Researcher: The target is a PAS fold-3 domain-containing protein from Alishewanella, with this sequence: MLEKYSQLTPGAFFILERDKVGDYRLPSASESIYRITGYSAKTLKRKPHLFFVNVHPDDILQLQQQIQLSGRELQQLYVKCRFLHAAGHWVWLSIKAAPQYLNSGVRWCGFTYVVNPQA

The starting nanobody is: EVQLLESGGGLVQPGGSLRLSCAASGRTGNLGIMAWFRQAPGKERELVSEIFLNGFTRYADSVKGRFTISRDNSKNTLYLQMNSLKPEDTAVYYCNAFSVEGIDGYDYWGQGTLVTVSS

Predicted starting complex, target first:
């Protein structure tokens, strides 16, 4: 029920995790992530590195640095980056997430949506 | 509908080198990730290395600096250059390809090629 209605929203909820050795996981995302990125939540769960390799080369270092800072300081993550949609076109994503410590690493619960970079 | 055929396995002494090849045929236009896995007797299959369509690569810690993955997209062929081989590298090596076609994508597997590292 909730996942059916998540496709009607302009964005997608997600959970991002980073373990103690620095490896990322995307254990959960709403189904609307498929329209936003071209990759289903199931695909991103199975192949989490597909997200990061499709971030624009000029944006990936800053994105990783902001995630590290957010997890270290337990401060809200807020970043925009370009993402190569699976269909072959670039989209701007706004990413907002709150970090939480786990025994196994850091978890971000967040939301992402397509934006116009001038808005 | 993707077929993967590995070659290049064999018997080699410790410290030696081998180059594995995997020829992909069929509907290969959507192979977003290609990878090598290995399975030693009595052990679970493990990721050795993977390469994404954009050239990004990842390696298992046990093979970093010794193995090099590469992909020739024009020939739809995946390679693994294995240098400084150790007895613990003895395993059946499997080619894997992940197609991003469809909502959830598909994994395809080759039949494997045996690598034996022994004095």
């Amino acid at each position: 029920m909730l996942e059916k209605y998540s496709q009607l929203t302009p964005g997608a909820f997600f959970i991002l995790e980073r373990d103690k050795v620095g490896d990322y996981r995307l254990p959960s995302a709403s189904e609307s992530i498929y329209r936003i990125t071209g990759y289903s939540a199931k695909t991103l769960k199975r192949k989490p590195h597909l997200f990061f390799v499709n971030v624009h080369p000029d944006d990936i270092l800053q994105l990783q640095q902001q995630i590290q800072l957010s997890g270290r300081e337990l401060q809200q993550l807020y970043v925009k980056c370009r993402f190569l949609h699976a269909a072959g076109h670039w989209v701007w994503l706004s990413i907002k997430a709150a970090p939480q410590y786990l025994n196994s690493g850091v978890r971000w619960c967040g939301f992402t949506y397509v934006v116009n970079p001038q808005a | 509908e993707v077929q993967l055929l590995e070659s290049g396995g064999g018997l080699v002494q410790p410290g030696g080198s081998l180059r594995l090849s995997c020829a992909a045929s069929g509907r290969t236009g959507n192979l977003g990730i290609m990878a090598w896995f290995r399975q030693a007797p009595g052990k679970e299959r493990e990721l050795v290395s993977e390469i994404f369509l954009n050239g990004f690569t990842r390696y298992a810690d046990s093979v970093k600096g010794r193995f090099t993955i590469s992909r020739d997209n024009s020939k739809n062929t995946l390679y693994l250059q294995m240098n400084s081989l150790k007895p613990e590298d003895t395993a059946v090596y499997y080619c894997n390809a992940f197609s991003v076609e469809g909502i959830d994508g598909y994994d395809y597997w080759g039949q494997g090629t045996l690598v034996t590292v022994s004095s």

Modeller: All the structures and effects discussed here are computed predictions, and none has been measured in an experiment.

Researcher: Numbering each chain sequentially, what does F98Y in the binder's CDR3 do?

Modeller: It is predicted to be deleterious. Phe98 rests against the target's Thr43 and Lys47, whereas the tyrosine mutant cannot be placed reliably on the target. The added hydroxyl may be hard to accommodate, but there are no dependable contacts to confirm that. The starting design remains the baseline.

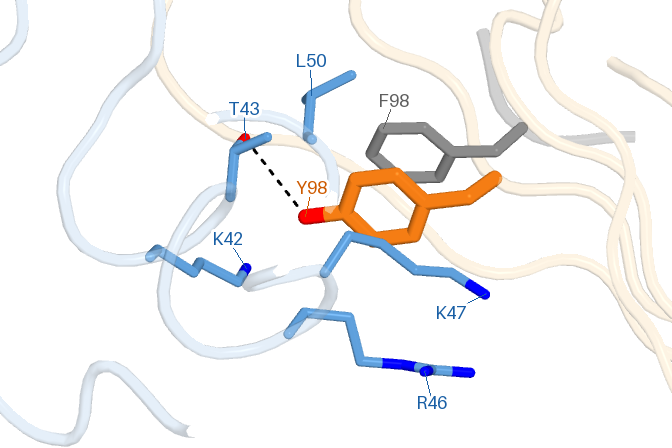
F98Y near target Thr43 and Lys47, with the old side chain gray, the new one orange and target residues blue. The close-ups each come from a single predicted structure, whose polar contacts are dashed; the text goes by what most predictions agree on, which may be fewer bonds.

Researcher: What about G105S, in the same loop?

Modeller: The modelled interface improves greatly. Gly105 only grazes the target's Thr43 and Arg46. Serine hydrogen-bonds to both, packs against Thr43 and adds a backbone hydrogen bond with Arg46. The binder's neighbouring Asp104 gives up contacts with target Ser40, Lys42 and Thr43, but a small hydroxyl side chain on this polar helix seems to more than compensate. Ser105 joins the baseline.

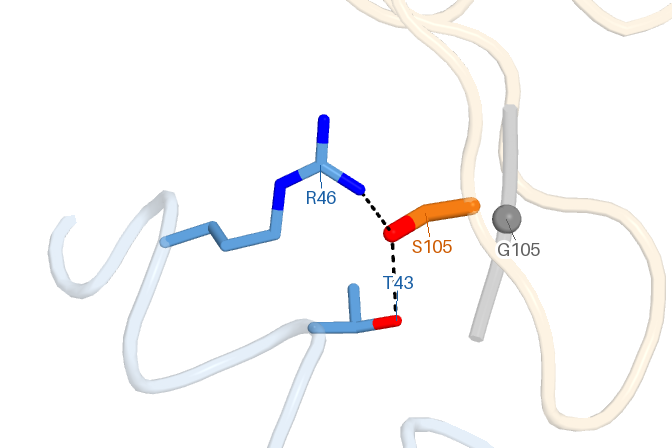
G105S beside target Thr43 and Arg46.

Researcher: How does G32E in CDR1 fare?

Modeller: This mutation is predicted to be beneficial and is carried forward. Glycine has no stable contact here, while glutamate reaches the target's loop residue Tyr39, lying against it and forming a hydrogen bond. Its length and its ability to accept hydrogen bonds probably both help. Elsewhere, binder Asp104 gains a salt bridge with target Lys42.

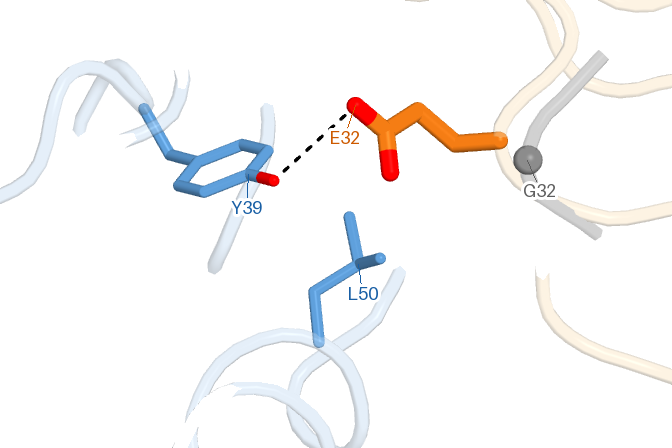
G32E with target Tyr39 and Leu50.

Researcher: And F52I in CDR2?

Modeller: The modelled interface deteriorates sharply, so Phe52 stays. Its ring spans His49, Leu50 and Val53 on a target helix, and isoleucine reaches only Val53. New hydrogen bonds, from binder Glu50 to target His49 and between the two chains' Asn54 residues, do not rescue the mutant. The patch appears to need a broad, flat side chain.

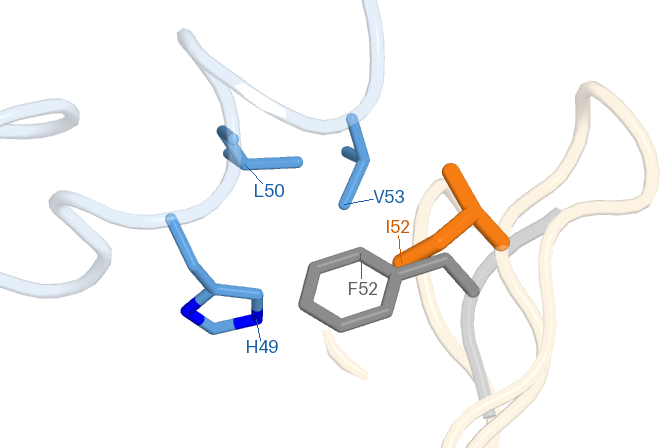
F52I with target His49, Leu50 and Val53.

Researcher: What happens with F56P+V100P+Y106N, across CDR2 and CDR3?

Modeller: The combination is predicted to be strongly deleterious and is dropped. In the baseline, Phe56 lies against target Val53, Val100 meets target Tyr39, and Tyr106 brushes target Arg46. The mutant has no trustworthy docked arrangement. Two prolines could distort the loops by restricting their backbones, though no single mutation can be blamed.

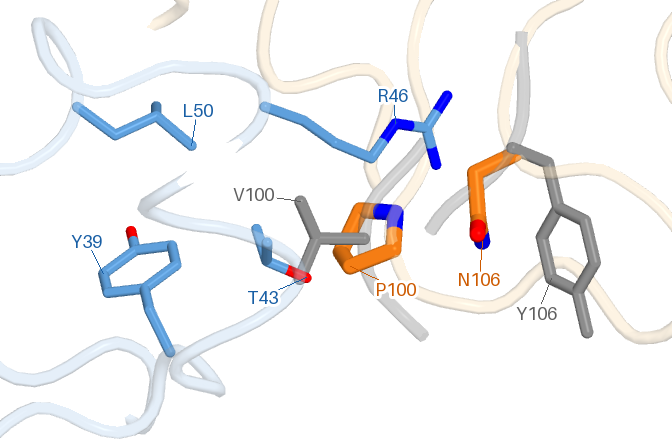
V100P+Y106N laid onto the earlier design's pose, with target Tyr39, Thr43 and Arg46.

Researcher: And F52M+N54Y+G102L, in those same loops?

Modeller: This set is also predicted to be highly deleterious, leaving the baseline unchanged. It replaces the Phe52 ring, an asparagine that hydrogen-bonds to the backbone of target Val53, and a glycine that skims target Tyr34 and Gly38. Lost packing or added bulk could be responsible, but the mutant's placement is too uncertain to tell.

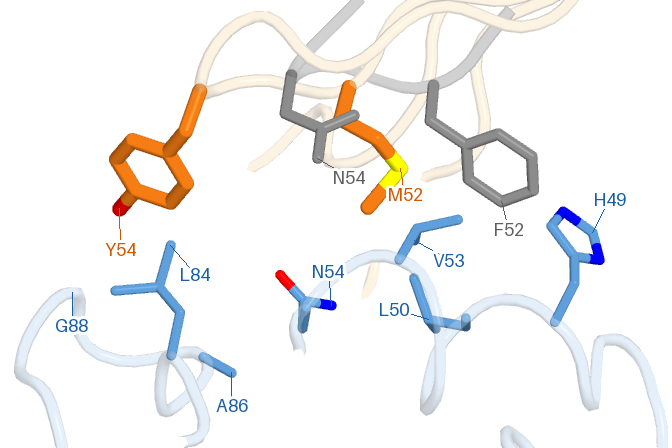
F52M+N54Y near target His49, Leu50, Val53 and Asn54.

Researcher: Back in CDR1, what does E32M do?

Modeller: The modelled interface deteriorates, and Glu32 is kept. Methionine makes only glancing contact with target Tyr39 and loses the hydrogen bond. The salt bridge from binder Asp104 to target Lys42 also disappears. Since methionine is long too, glutamate's advantage probably comes from its carboxylate.

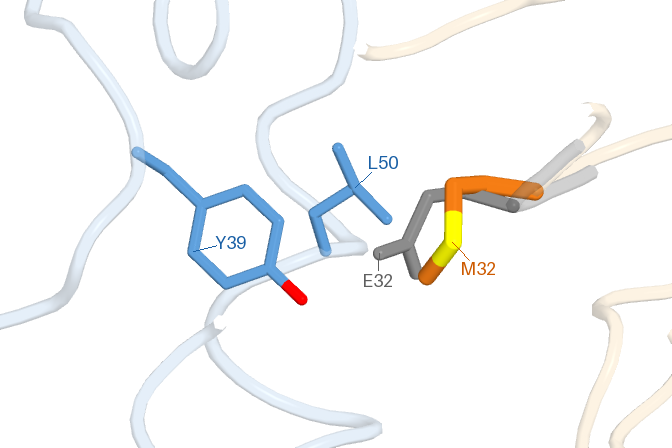
E32M with target Tyr39 and Leu50.

Researcher: How about L31I+F52Y+N54Q, across CDR1 and CDR2?

Modeller: Together they are predicted to be beneficial, and all three enter the baseline. Position 31 has no lasting target contact before or after. Tyr52 preserves the ring packing on target His49, Leu50 and Val53. The longer Gln54 trades a hydrogen bond to the backbone of target Val53 for one to target Asn54, while packing against Val53. Binder Glu50 also gains a salt bridge with target Lys47, and binder Phe56 now reaches target His49. The gain cannot be assigned to any one mutation.

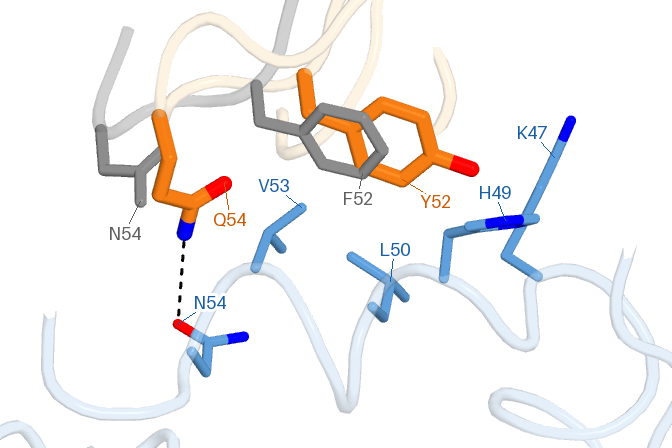
F52Y+N54Q with target Lys47, His49, Leu50, Val53 and Asn54.

Researcher: What comes of Q54N+F56T+I103R, in CDR2 and CDR3?

Modeller: The predicted effect is neutral, so the baseline stands. Binder Asn54 regains its bond to the backbone of target Val53, and Thr56 touches Val53 but no longer His49. Arg103 keeps isoleucine's packing on target Tyr34 and backbone hydrogen bond with Ser40, and also leans on Ser40. The bridge from binder Glu50 to target Lys47 is lost, so either these changes are tolerated or they offset one another.

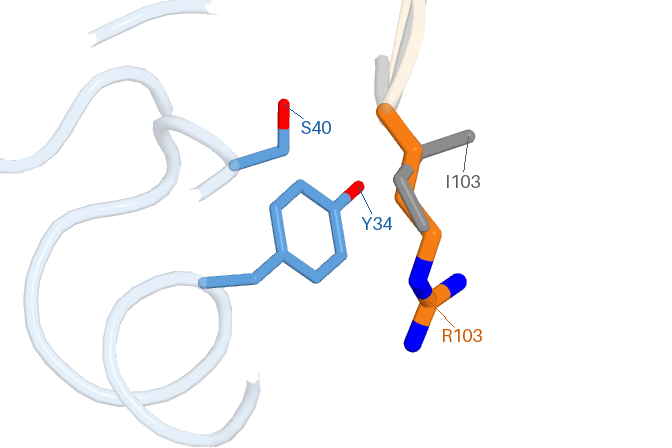
I103R beside target Tyr34 and Ser40.

Researcher: And F56I+V100N+S105L?

Modeller: Here the modelled interface deteriorates severely, and none is kept. Ile56 retains target Val53 but loses His49, while Asn100 still meets target Tyr39 and hydrogen-bonds to Thr43. Leu105 packs against target Lys42, Thr43 and Arg46 without any of serine's hydrogen bonds. Salt bridges to target Lys47 and Asp23 vanish as well. Losing the polar network at binder position 105 is a plausible cause, though it is not isolated.

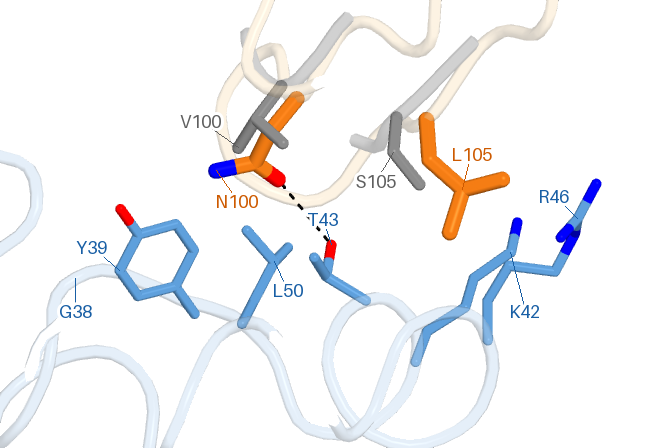
V100N+S105L near target Tyr39, Lys42, Thr43 and Arg46.

Researcher: What is the outcome for Y52N+D104Q+S105D?

Modeller: It is predicted to be strongly deleterious, and the baseline holds. No reliable pose emerges, so only the old contacts offer clues. Asp104 hardly touches target Thr43 by now, but Tyr52 covers the patch around target Leu50 and Ser105 bonds to target Thr43 and Arg46. Disturbing both areas may be too much, even though aspartate might seem a good partner for an arginine.

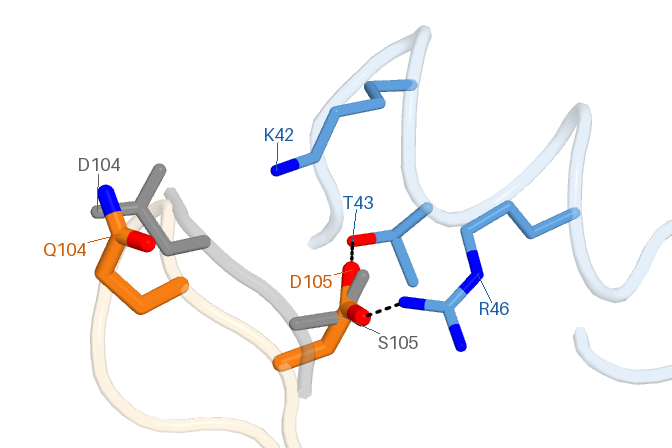
D104Q+S105D with target Lys42, Thr43 and Arg46.

Researcher: What does G102S do in CDR3?

Modeller: The modelled interface is about as good as before. Glycine lightly touches target Tyr34 and Gly38, and serine forms a hydrogen bond with Tyr34. That bond may only repay the cost of taking the polar groups away from water. Gly102 stays.

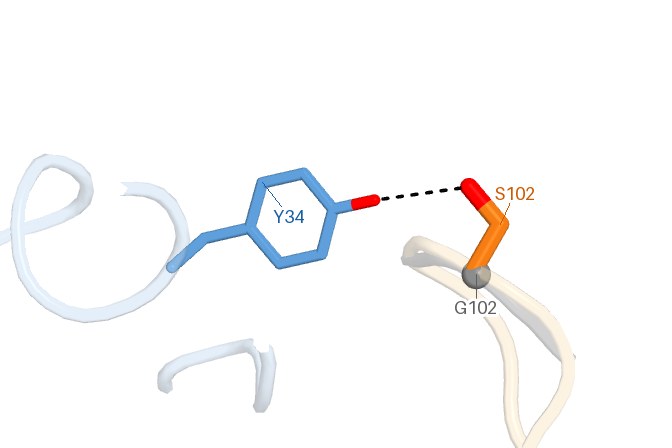
G102S beside target Tyr34.

Researcher: And R58K in CDR2?

Modeller: It is predicted to be neutral. Arg58 forms a salt bridge with target Asp23 and lies against His49, while lysine only just reaches Asp23. These contacts seem to contribute little overall, perhaps because water competes for the charges. The baseline retains arginine.

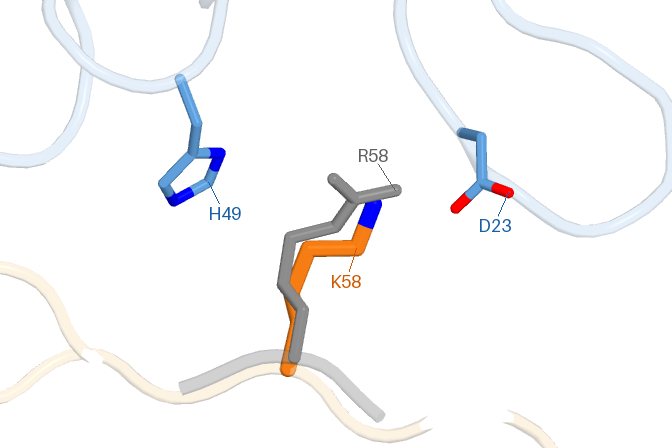
R58K with target Asp23 and His49.

Researcher: How does Q54N+F56Y+I103P compare?

Modeller: This mutant is predicted to be neutral too, and is not adopted. Binder Asn54 packs against target Val53 and bonds to its backbone, and Tyr56 covers target His49 and Val53 as phenylalanine does. Pro103 preserves the packing on target Tyr34 and the backbone hydrogen bond with Ser40. A bond made through the backbone may help explain why such different side chains fit at 103.

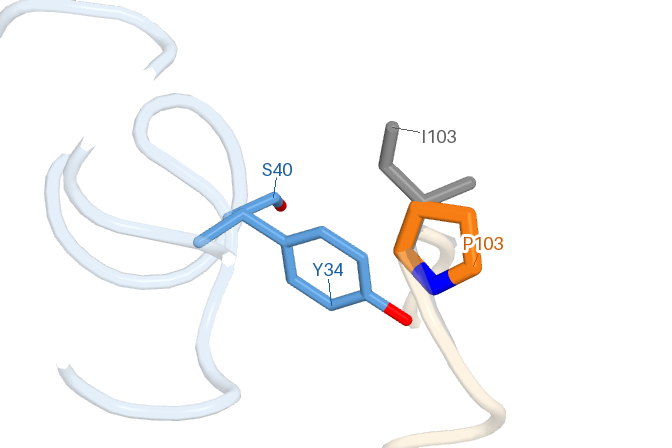
I103P with target Tyr34 and Ser40.

Researcher: What about E50N in CDR2?

Modeller: The modelled interface deteriorates greatly, so Glu50 stays. Its salt bridge with target Lys47 is lost, and the shorter, uncharged asparagine finds no stable partner. The binder shifts, losing Glu32's hydrogen bond to target Tyr39, Ile33's packing on target Leu50 and Phe56's on target His49. The neutral Q54N+F56T+I103R mutant also lacks that bridge, so glutamate may have a wider role in holding the pose.

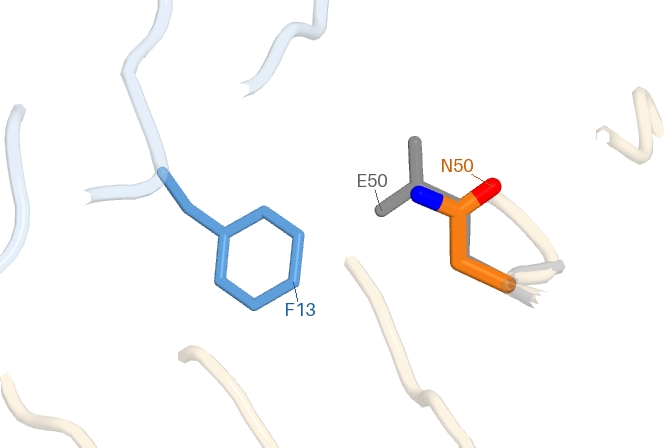
E50N with the old binder laid onto the new pose and target Phe13 drawn.

Researcher: And Y52L, nearby?

Modeller: Leucine is predicted to be highly deleterious and is not kept. It reaches target His49 and Val53 but, like isoleucine earlier, misses Leu50. Binder Glu50 swaps its salt bridge for a hydrogen bond to target His49, and binder Gln54 and Phe56 each lose some packing. Hydrophobic character alone seems insufficient, and the ring may also help seat its neighbours.

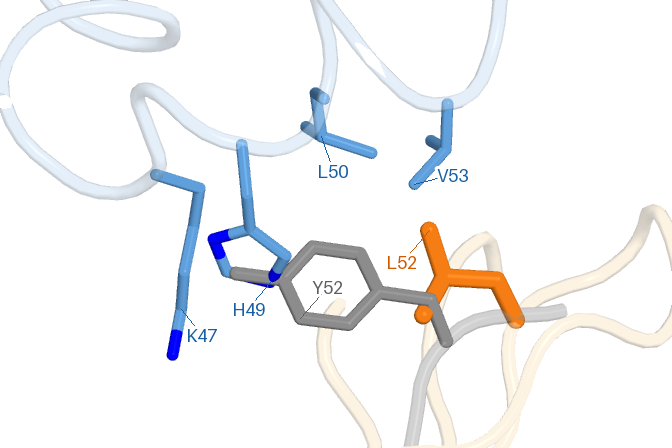
Y52L with target Lys47, His49, Leu50 and Val53.

Researcher: What happens with Y52M+I103L+Y106K?

Modeller: The modelled interface deteriorates sharply, and the baseline is unchanged. Met52 touches target His49 and Val53 but loses Leu50. Leu103 keeps the contacts with target Tyr34 and Ser40, and Lys106, like tyrosine, scarcely meets target Arg46. Binder Gln54, Arg58 and Val100 lose contacts too. The missing ring fits the pattern at 52, although a lysine near the target's positive Arg46 could also contribute.

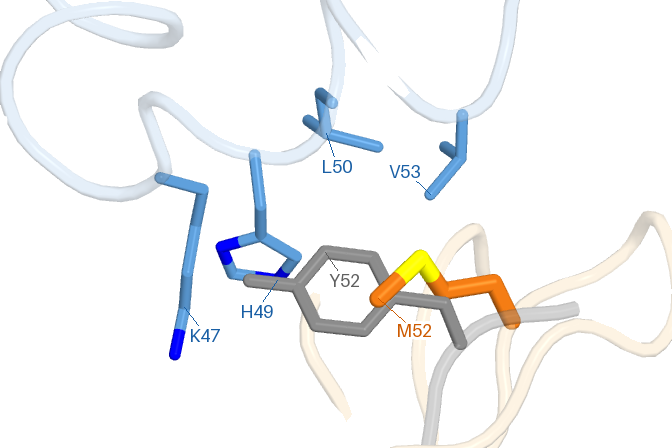
Y52M with target Lys47, His49, Leu50 and Val53.

Researcher: Which design comes out best overall?

Modeller: The one carrying L31I+G32E+F52Y+N54Q+G105S, whose interface is confidently modelled and greatly improved over the start. Its sequence is: EVQLLESGGGLVQPGGSLRLSCAASGRTGNIEIMAWFRQAPGKERELVSEIYLQGFTRYADSVKGRFTISRDNSKNTLYLQMNSLKPEDTAVYYCNAFSVEGIDSYDYWGQGTLVTVSS

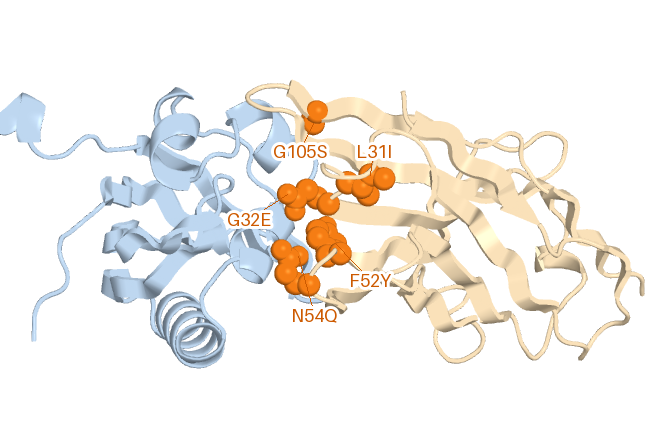
The final complex, with the target pale blue, the binder pale orange and side chains that differ from the start as orange spheres.

Researcher: What does this target want from a binder?

Modeller: The predictions favor an aromatic ring at binder position 52, spanning target His49, Leu50 and Val53, and a small hydrogen-bonding serine at 105, facing target Thr43 and Arg46. They also favor glutamates at 32, for target Tyr39, and at 50, opposite target Lys47. Binder Phe98 packs along target Thr43, Arg46 and Lys47. The binder's Ile33 and Val100 add packing and its Asp107 pairs with target Arg46, though their separate contributions are unknown.

There appears to be more freedom at binder positions 54, 56, 58, 102 and 103, where some substitutions are neutral, alone or in combination. The predictions argue against an aliphatic residue at 52, tyrosine at 98, methionine at 32 and asparagine at 50. With less certainty, because those mutations come in groups, they also disfavor prolines at 56 and 100 and leucine or aspartate at 105.